Tuning a minibinder against the chemotaxis protein CheW

The starting design is a 66-residue minibinder that lays two helices against CheW from Acetobacteraceae. Every structure here is a model, and any effect on binding is computed rather than measured.

Target sequence: MSASRQAQALQLVSVEVVGQSWGIPIAAVREVLGPQSLTPVPLAPPAVAGFLNLRGRIVTVLDLRATLGLGRTEEPERATEIVIEQDGELYSLMIDGVGDALTFPASAMEQPPQIMDARWRGLTDGIIKLDGKLLLVLGLDRMLAAVATAA

Starting design: MKNNSLFVLVIKNFFKKHGIKVVDLTLDDGDTLTITLEDDDDVRTYVFKGDNIPEDLKDLFEELAQ

Predicted starting complex, target first:
């Protein structure tokens, strides 16, 4: 086993939100869910869709569309959800669809451009160029901090 | 387990928006949620155990949103 190699692949699951691809670190992904029954919280910020019970665990459900400033998910019953674990807690993200598991060299990730929308730049760990479009790498800690501030 | 998770913040904010003071809120290993509320002169403790905490919370939210 070689400890001298320092380069590592960046492994992501792609998701779609309003026609924009985002990458989520595969190490954080636990499962993908179809439509789920939610417990809404009255007067919660738009990014907080509610809570659900996933096999005895409480999961906070976040509307990624709303988190990005794109309005609320219009048909929550049809929403796909991707469950992530961050800092020992489970969250579910409502998304428009799940794409592929993708692997990139770490050198493929670039800093987001300064002209990117400030909210999105604050949620993005980096960008990866793909065949004429961009994959935006979602900063999970950034996302959770932004939602916590709005709460 | 974390007591300052987003779950806890969202619940605390719900009660705050309804003018209800959260005296204590703990979640033991995701298995037992204990909420102590103060509303005027009345202090009540709710204990939610096990398997359907989100559904049990819904009943409490609906009671207070009425």
């Amino acid at each position: 086993m070689s400890a001298s190699r320092q380069a590592q692949a960046l492994q992501l699951v792609s998701v779609e939100v309003v026609g924009q691809s985002w990458g989520i670190p595969i190490a954080a992904v636990r499962e993908v869910l179809g439509p789920q029954s939610l417990t809404p919280v009255p007067l919660a910020p738009p990014a907080v869709a509610g809570f659900l019970n996933l096999r005895g665990r409480i999961v906070t459900v976040l509307d990624l569309r709303a988190t990005l400033g794109l309005g609320r998910t219009e048909e929550p019953e049809r929403a796909t959800e991707i469950v992530i674990e961050q800092d020992g807690e489970l969250y579910s993200l409502m998304i428009d669809g799940v794409g592929d598991a993708l692997t990139f060299p770490a050198s493929a990730m670039e800093q987001p451009p300064q002209i990117m929308d400030a909210r999105w730049r604050g949620l993005t760990d980096g960008i990866i160029k793909l065949d004429g479009k961009l994959l935006l790498v979602l900063g999970l800690d950034r996302m959770l901090a932004a939602v916590a501030t709005a709460a | 387990m974390k007591n300052n998770s987003l779950f806890v913040l969202v619940i605390k904010n719900f009660f705050k928006k309804h003018g209800i003071k959260v005296v204590d809120l703990t979640l033991d290993d995701g298995d037992t949620l204990t909420i102590t509320l103060e509303d005027d002169d009345d202090v009540r403790t709710y204990v939610f155990k096990g398997d359907n905490i989100p559904e049990d919370l819904k009943d409490l939210f609906e009671e207070l949103a009425q």

On the binder's first helix, L6 sits among target T60, L62, Y91, V147 and A148. Binder F7, V10 and I11 gather around target F51, while F14 and K17 cover the target's V41–L43 loop. From the second helix, P54 lies against target F51, L52 and N53, and F61 against V41 and P42. Each step mutates the best design so far, called the template.

1. L6->W is predicted to bind far worse. The leucine nestles between target strand residues and the helix bearing V147 and A148, whereas the mutant cannot be placed on CheW with confidence. The indole is probably too bulky for that space.

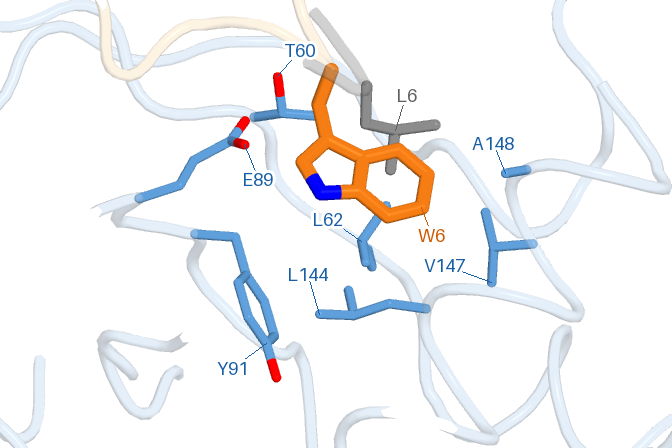
L6->W near target L62, Y91 and V147, with the old side chain gray, the new one orange and target residues blue. In every panel, a dashed line is a polar contact in that particular model; the text counts only contacts that most of the models share.

2. V10->Y, F14->V, H18->L and P54->Q together are expected to reduce affinity. No reliable complex emerges. Tyrosine may crowd the site at target V41, V48 and F51, and valine offers target P42 less surface than phenylalanine, but the blame cannot be divided.

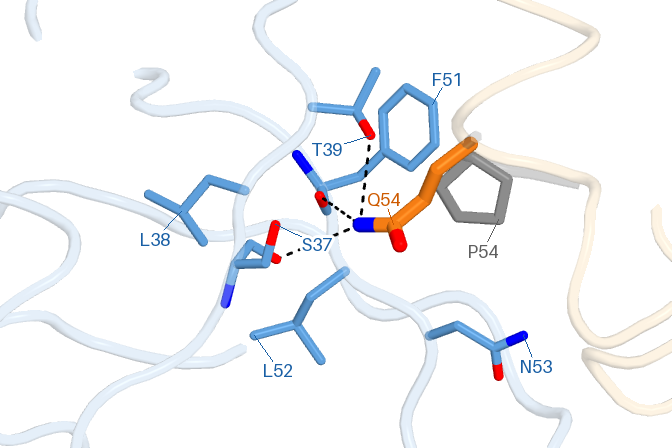
P54->Q beside target T39, F51, L52 and N53.

3. The set F7->L, F14->L, E55->N and F61->Y is computed to be unfavorable. It alters the rings that cover target F51 and I58 (binder F7) and target V41 and P42 (binder F14 and F61), while E55 only grazes target T39. The docking becomes uncertain, perhaps because leucines cannot replace those broad aromatic faces.

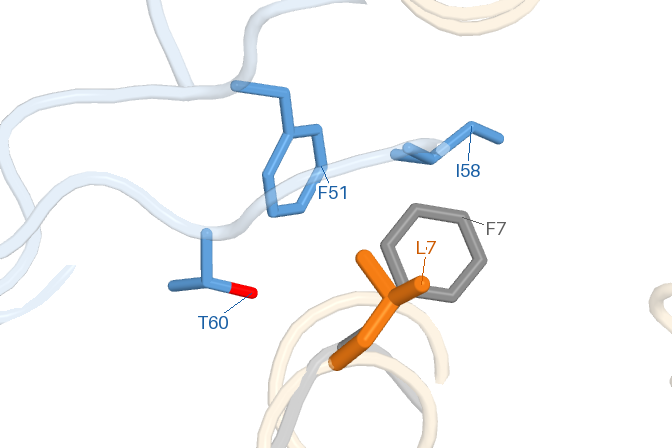
F7->L with target F51, I58 and T60.

4. T32->I leaves predicted affinity about the same. Neither side chain on this binder strand keeps in contact with CheW, so the added hydrophobic surface has no target partner. The template stays.

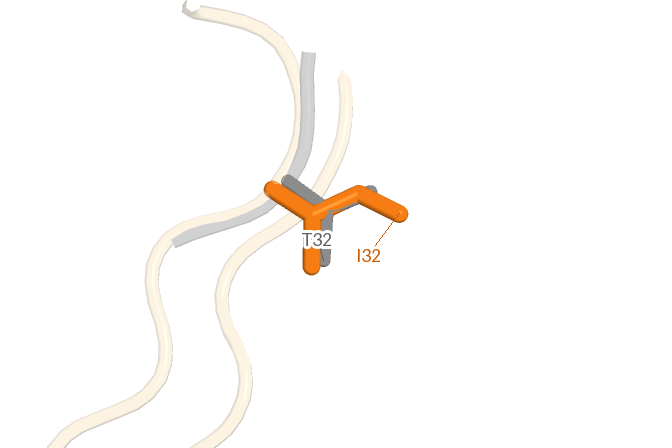
T32->I, with no target residue close enough to be drawn.

5. With V10->I and G30->T, the design is predicted to bind better. Isoleucine meets the same target V41, V48 and F51, and its extra carbon may fill the site more snugly. The loop residue at 30 gives up a faint touch on target G56. Binder H18 gains target L43, and L6 loses T60. Neither mutation is tested alone, and both enter the template.

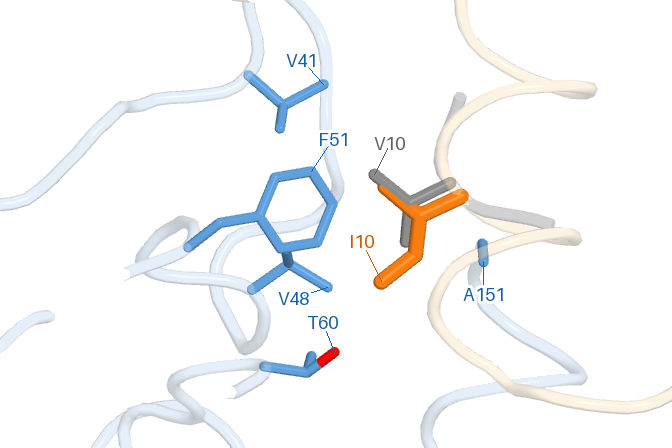
V10->I among target V41, V48 and F51.

6. L27->P with L57->T is expected to reduce affinity sharply. Binder L27 had rested on target I58, L57 had no lasting target contact, and the mutant's position is now unclear. Proline in a strand and threonine in a helix could both unsettle the binder's own fold.

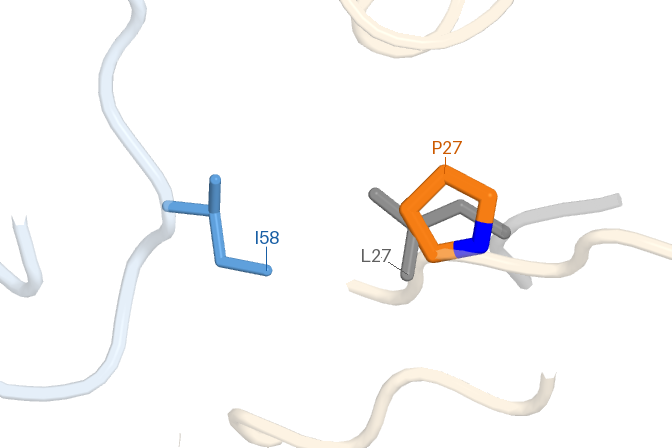
L27->P next to target I58.

7. F7->Y and N13->M are computed to be strongly unfavorable. No trustworthy pose remains. Tyrosine may push a hydroxyl into the nonpolar contact with target F51 and I58, and methionine's side chain cannot make asparagine's hydrogen bond to the target A151 backbone. Either could matter.

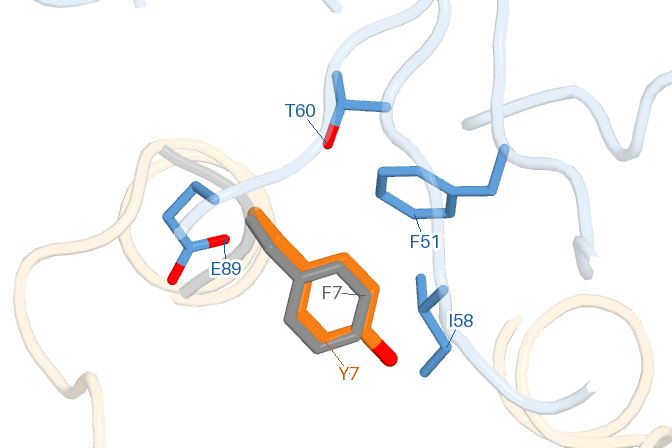
F7->Y near target F51, I58, T60 and E89.

8. The pair I10->Y and K58->T is predicted to bind much worse. The complex is again poorly defined, as with tyrosine at 10 in step 2. Crowding against target V41, V48 and F51 is a plausible cause, although binder K58, which leaned on target T39, changes too.

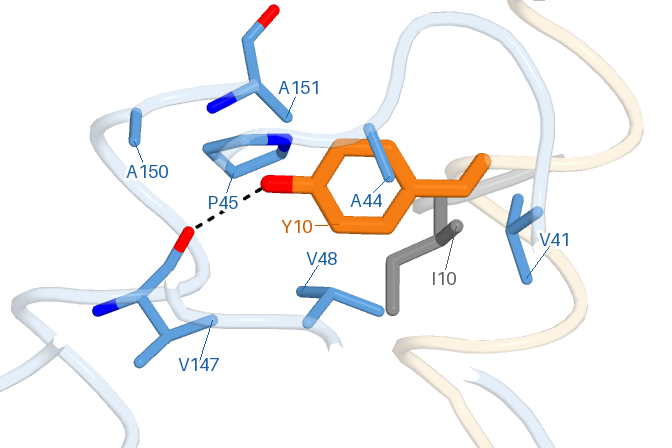
I10->Y with target V41, P45, V48 and V147.

9. Combining L9->I, K17->A, L27->R and D31->L is expected to reduce affinity greatly. Binder position 9 loosens from target A148 and A151, A17 loses the hydrogen bond to the target L43 backbone, and position 31 leaves target G56. R27 trades packing on target I58 for a salt bridge with E89. Binder N13, H18 and P54 also shed contacts, and the new ion pair apparently cannot make up for it all.

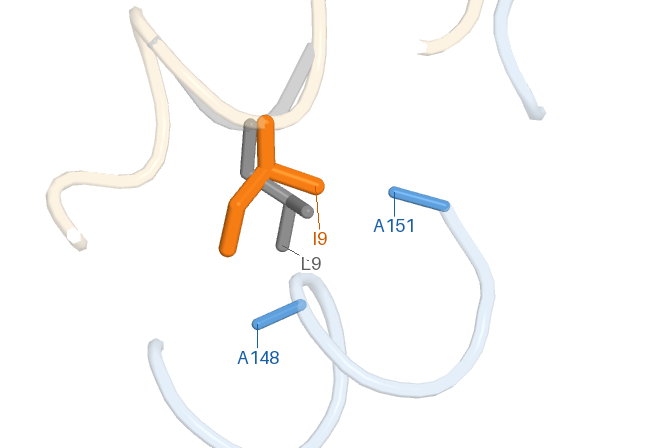
L9->I beside target A148 and A151.

10. N13->H alone is expected to enhance affinity. Asparagine hydrogen-bonded to the target A151 backbone. Histidine bonds to the L43 backbone instead and packs against both P45 and A151, so its ring may help bridge the target's loop and C-terminus. Binder K17 loses its own bond to L43, while binder L57 picks up target F51. H13 joins the template.

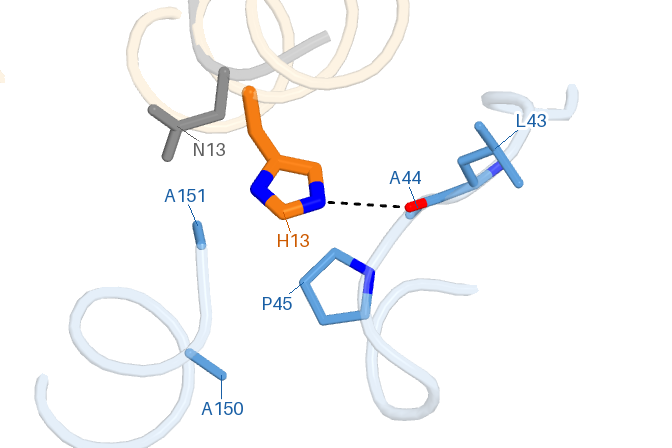
N13->H with target L43, P45 and A151.

11. H18->R, D31->M, P54->L and A65->L are computed to be favorable as a group. M31 reaches target I58, where aspartate had no steady partner. L54 swaps a backbone hydrogen bond to target T39 for packing on it, and keeps F51, L52, N53 and I58. L65 stays on target P42, and R18 keeps L43 but loses P42. More nonpolar coverage may explain the gain, though no one mutation can be credited. All four are carried forward.

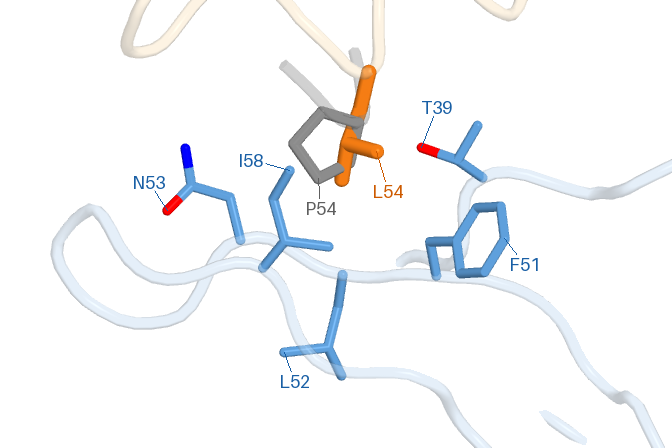
P54->L against target T39, F51, L52, N53 and I58.

12. L9->K makes no real difference to predicted binding. In this template, leucine only brushes target A148 and A151, and lysine does the same. The position seems peripheral enough to accept a charge, and L9 stays.

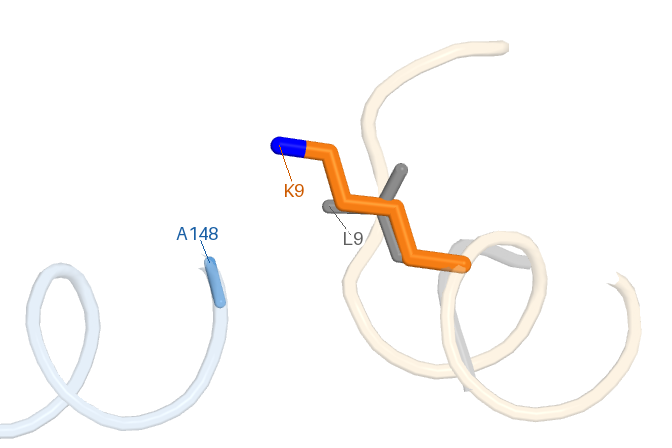
L9->K near target A148.

13. With L9->F, I11->W, R18->K and L65->M, the design is predicted to bind far worse. F9 packs against target A148 and A151, W11 adds target V41 to F51, and K18 holds target L43. However, M65 leaves target P42, binder L6 loses A148, and binder H13 loses P45 and its bond to L43. The larger rings may shift the first helix out of its seat.

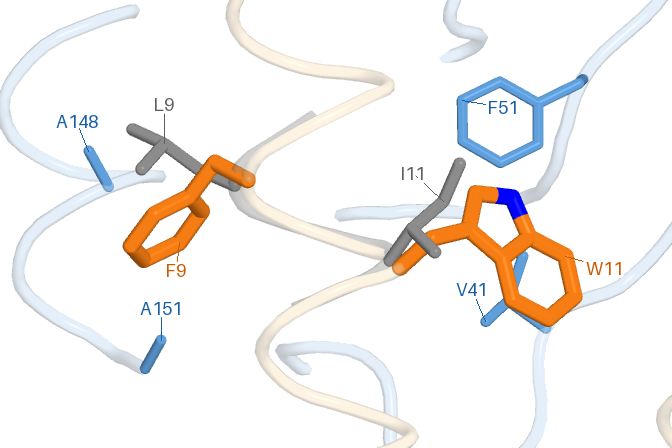
L9->F and I11->W with target V41, F51, A148 and A151.

14. F7->R, I10->Y, L54->N and F61->L are computed to be highly unfavorable. Three of these positions surround target F51, and F61 covers target V41 and P42. The model finds no convincing placement, which is unsurprising when charged and polar groups replace so much hydrophobic packing.

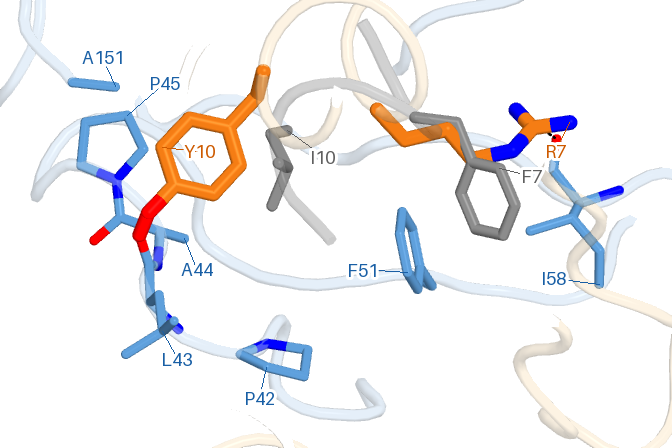
I10->Y and F7->R near target P42, P45, F51 and I58.

15. K58->S is predicted to be essentially neutral. Both residues merely skim target T39, and the template stays. This points toward I10->Y as the problem in step 8, although the template and the substitution at 58 differ.

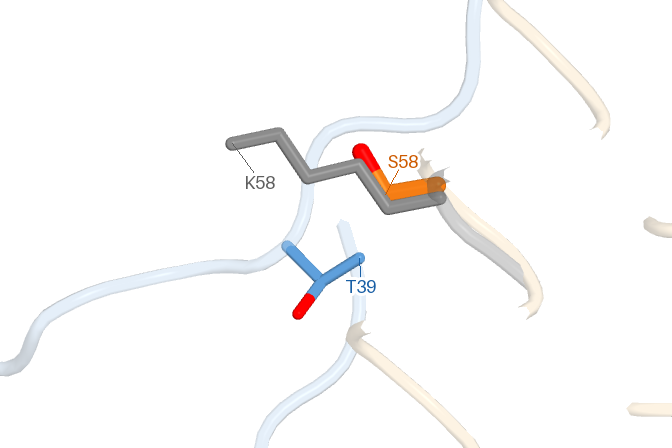
K58->S beside target T39.

16. H13->S with N52->D leaves expected affinity roughly unchanged. Serine loses target P45 and the bond to L43, and only grazes A151, while binder position 52 stays off the interface. Binder K17 regains its bond to the L43 backbone and L9 settles on target A148 and A151, which may compensate. Histidine therefore looks replaceable here, and the contacts only partly explain step 10. The template is kept.

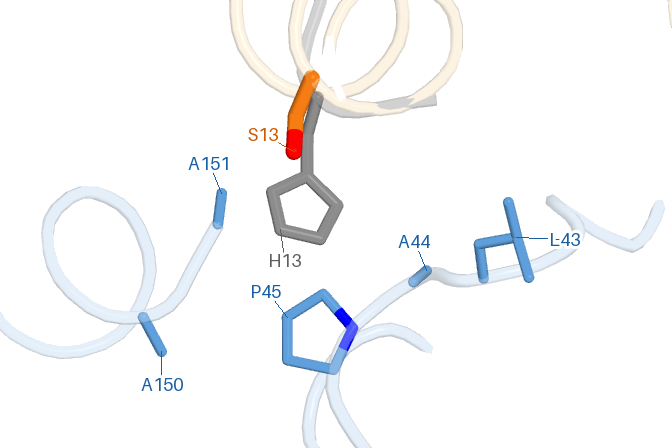
H13->S with target L43, P45 and A151.

The best design comes from step 11 and carries V10->I, N13->H, H18->R, G30->T, D31->M, P54->L and A65->L. It has a confidently modelled interface and is predicted to bind far better than the start.

Final design: MKNNSLFVLIIKHFFKKRGIKVVDLTLDDTMTLTITLEDDDDVRTYVFKGDNILEDLKDLFEELLQ

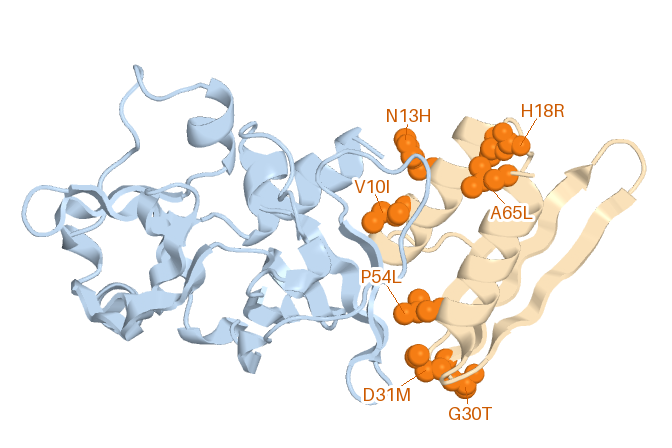
The final complex, with the target pale blue, the binder pale orange and side chains that differ from the start as orange spheres.

For this target, the predictions favor close hydrophobic packing around CheW's F51 and I58, supplied by binder F7, I10, I11, M31, I53, L54 and L57. They favor a leucine-sized residue at binder 6, against target L62, Y91, V147 and A148. The target's V41–P45 loop is covered by binder F14, F61 and L65, with a hydrogen bond to the L43 backbone from binder 13 or 17. Binder positions 32 and 58 tolerate the changes tried, and 9 accepts lysine.

The predictions argue against tryptophan at binder 6. Tyrosine at 10, replacements for F7, F14 or F61, tryptophan at 11, proline at 27 and polar residues at 54 also look risky, though these were only tried alongside other mutations.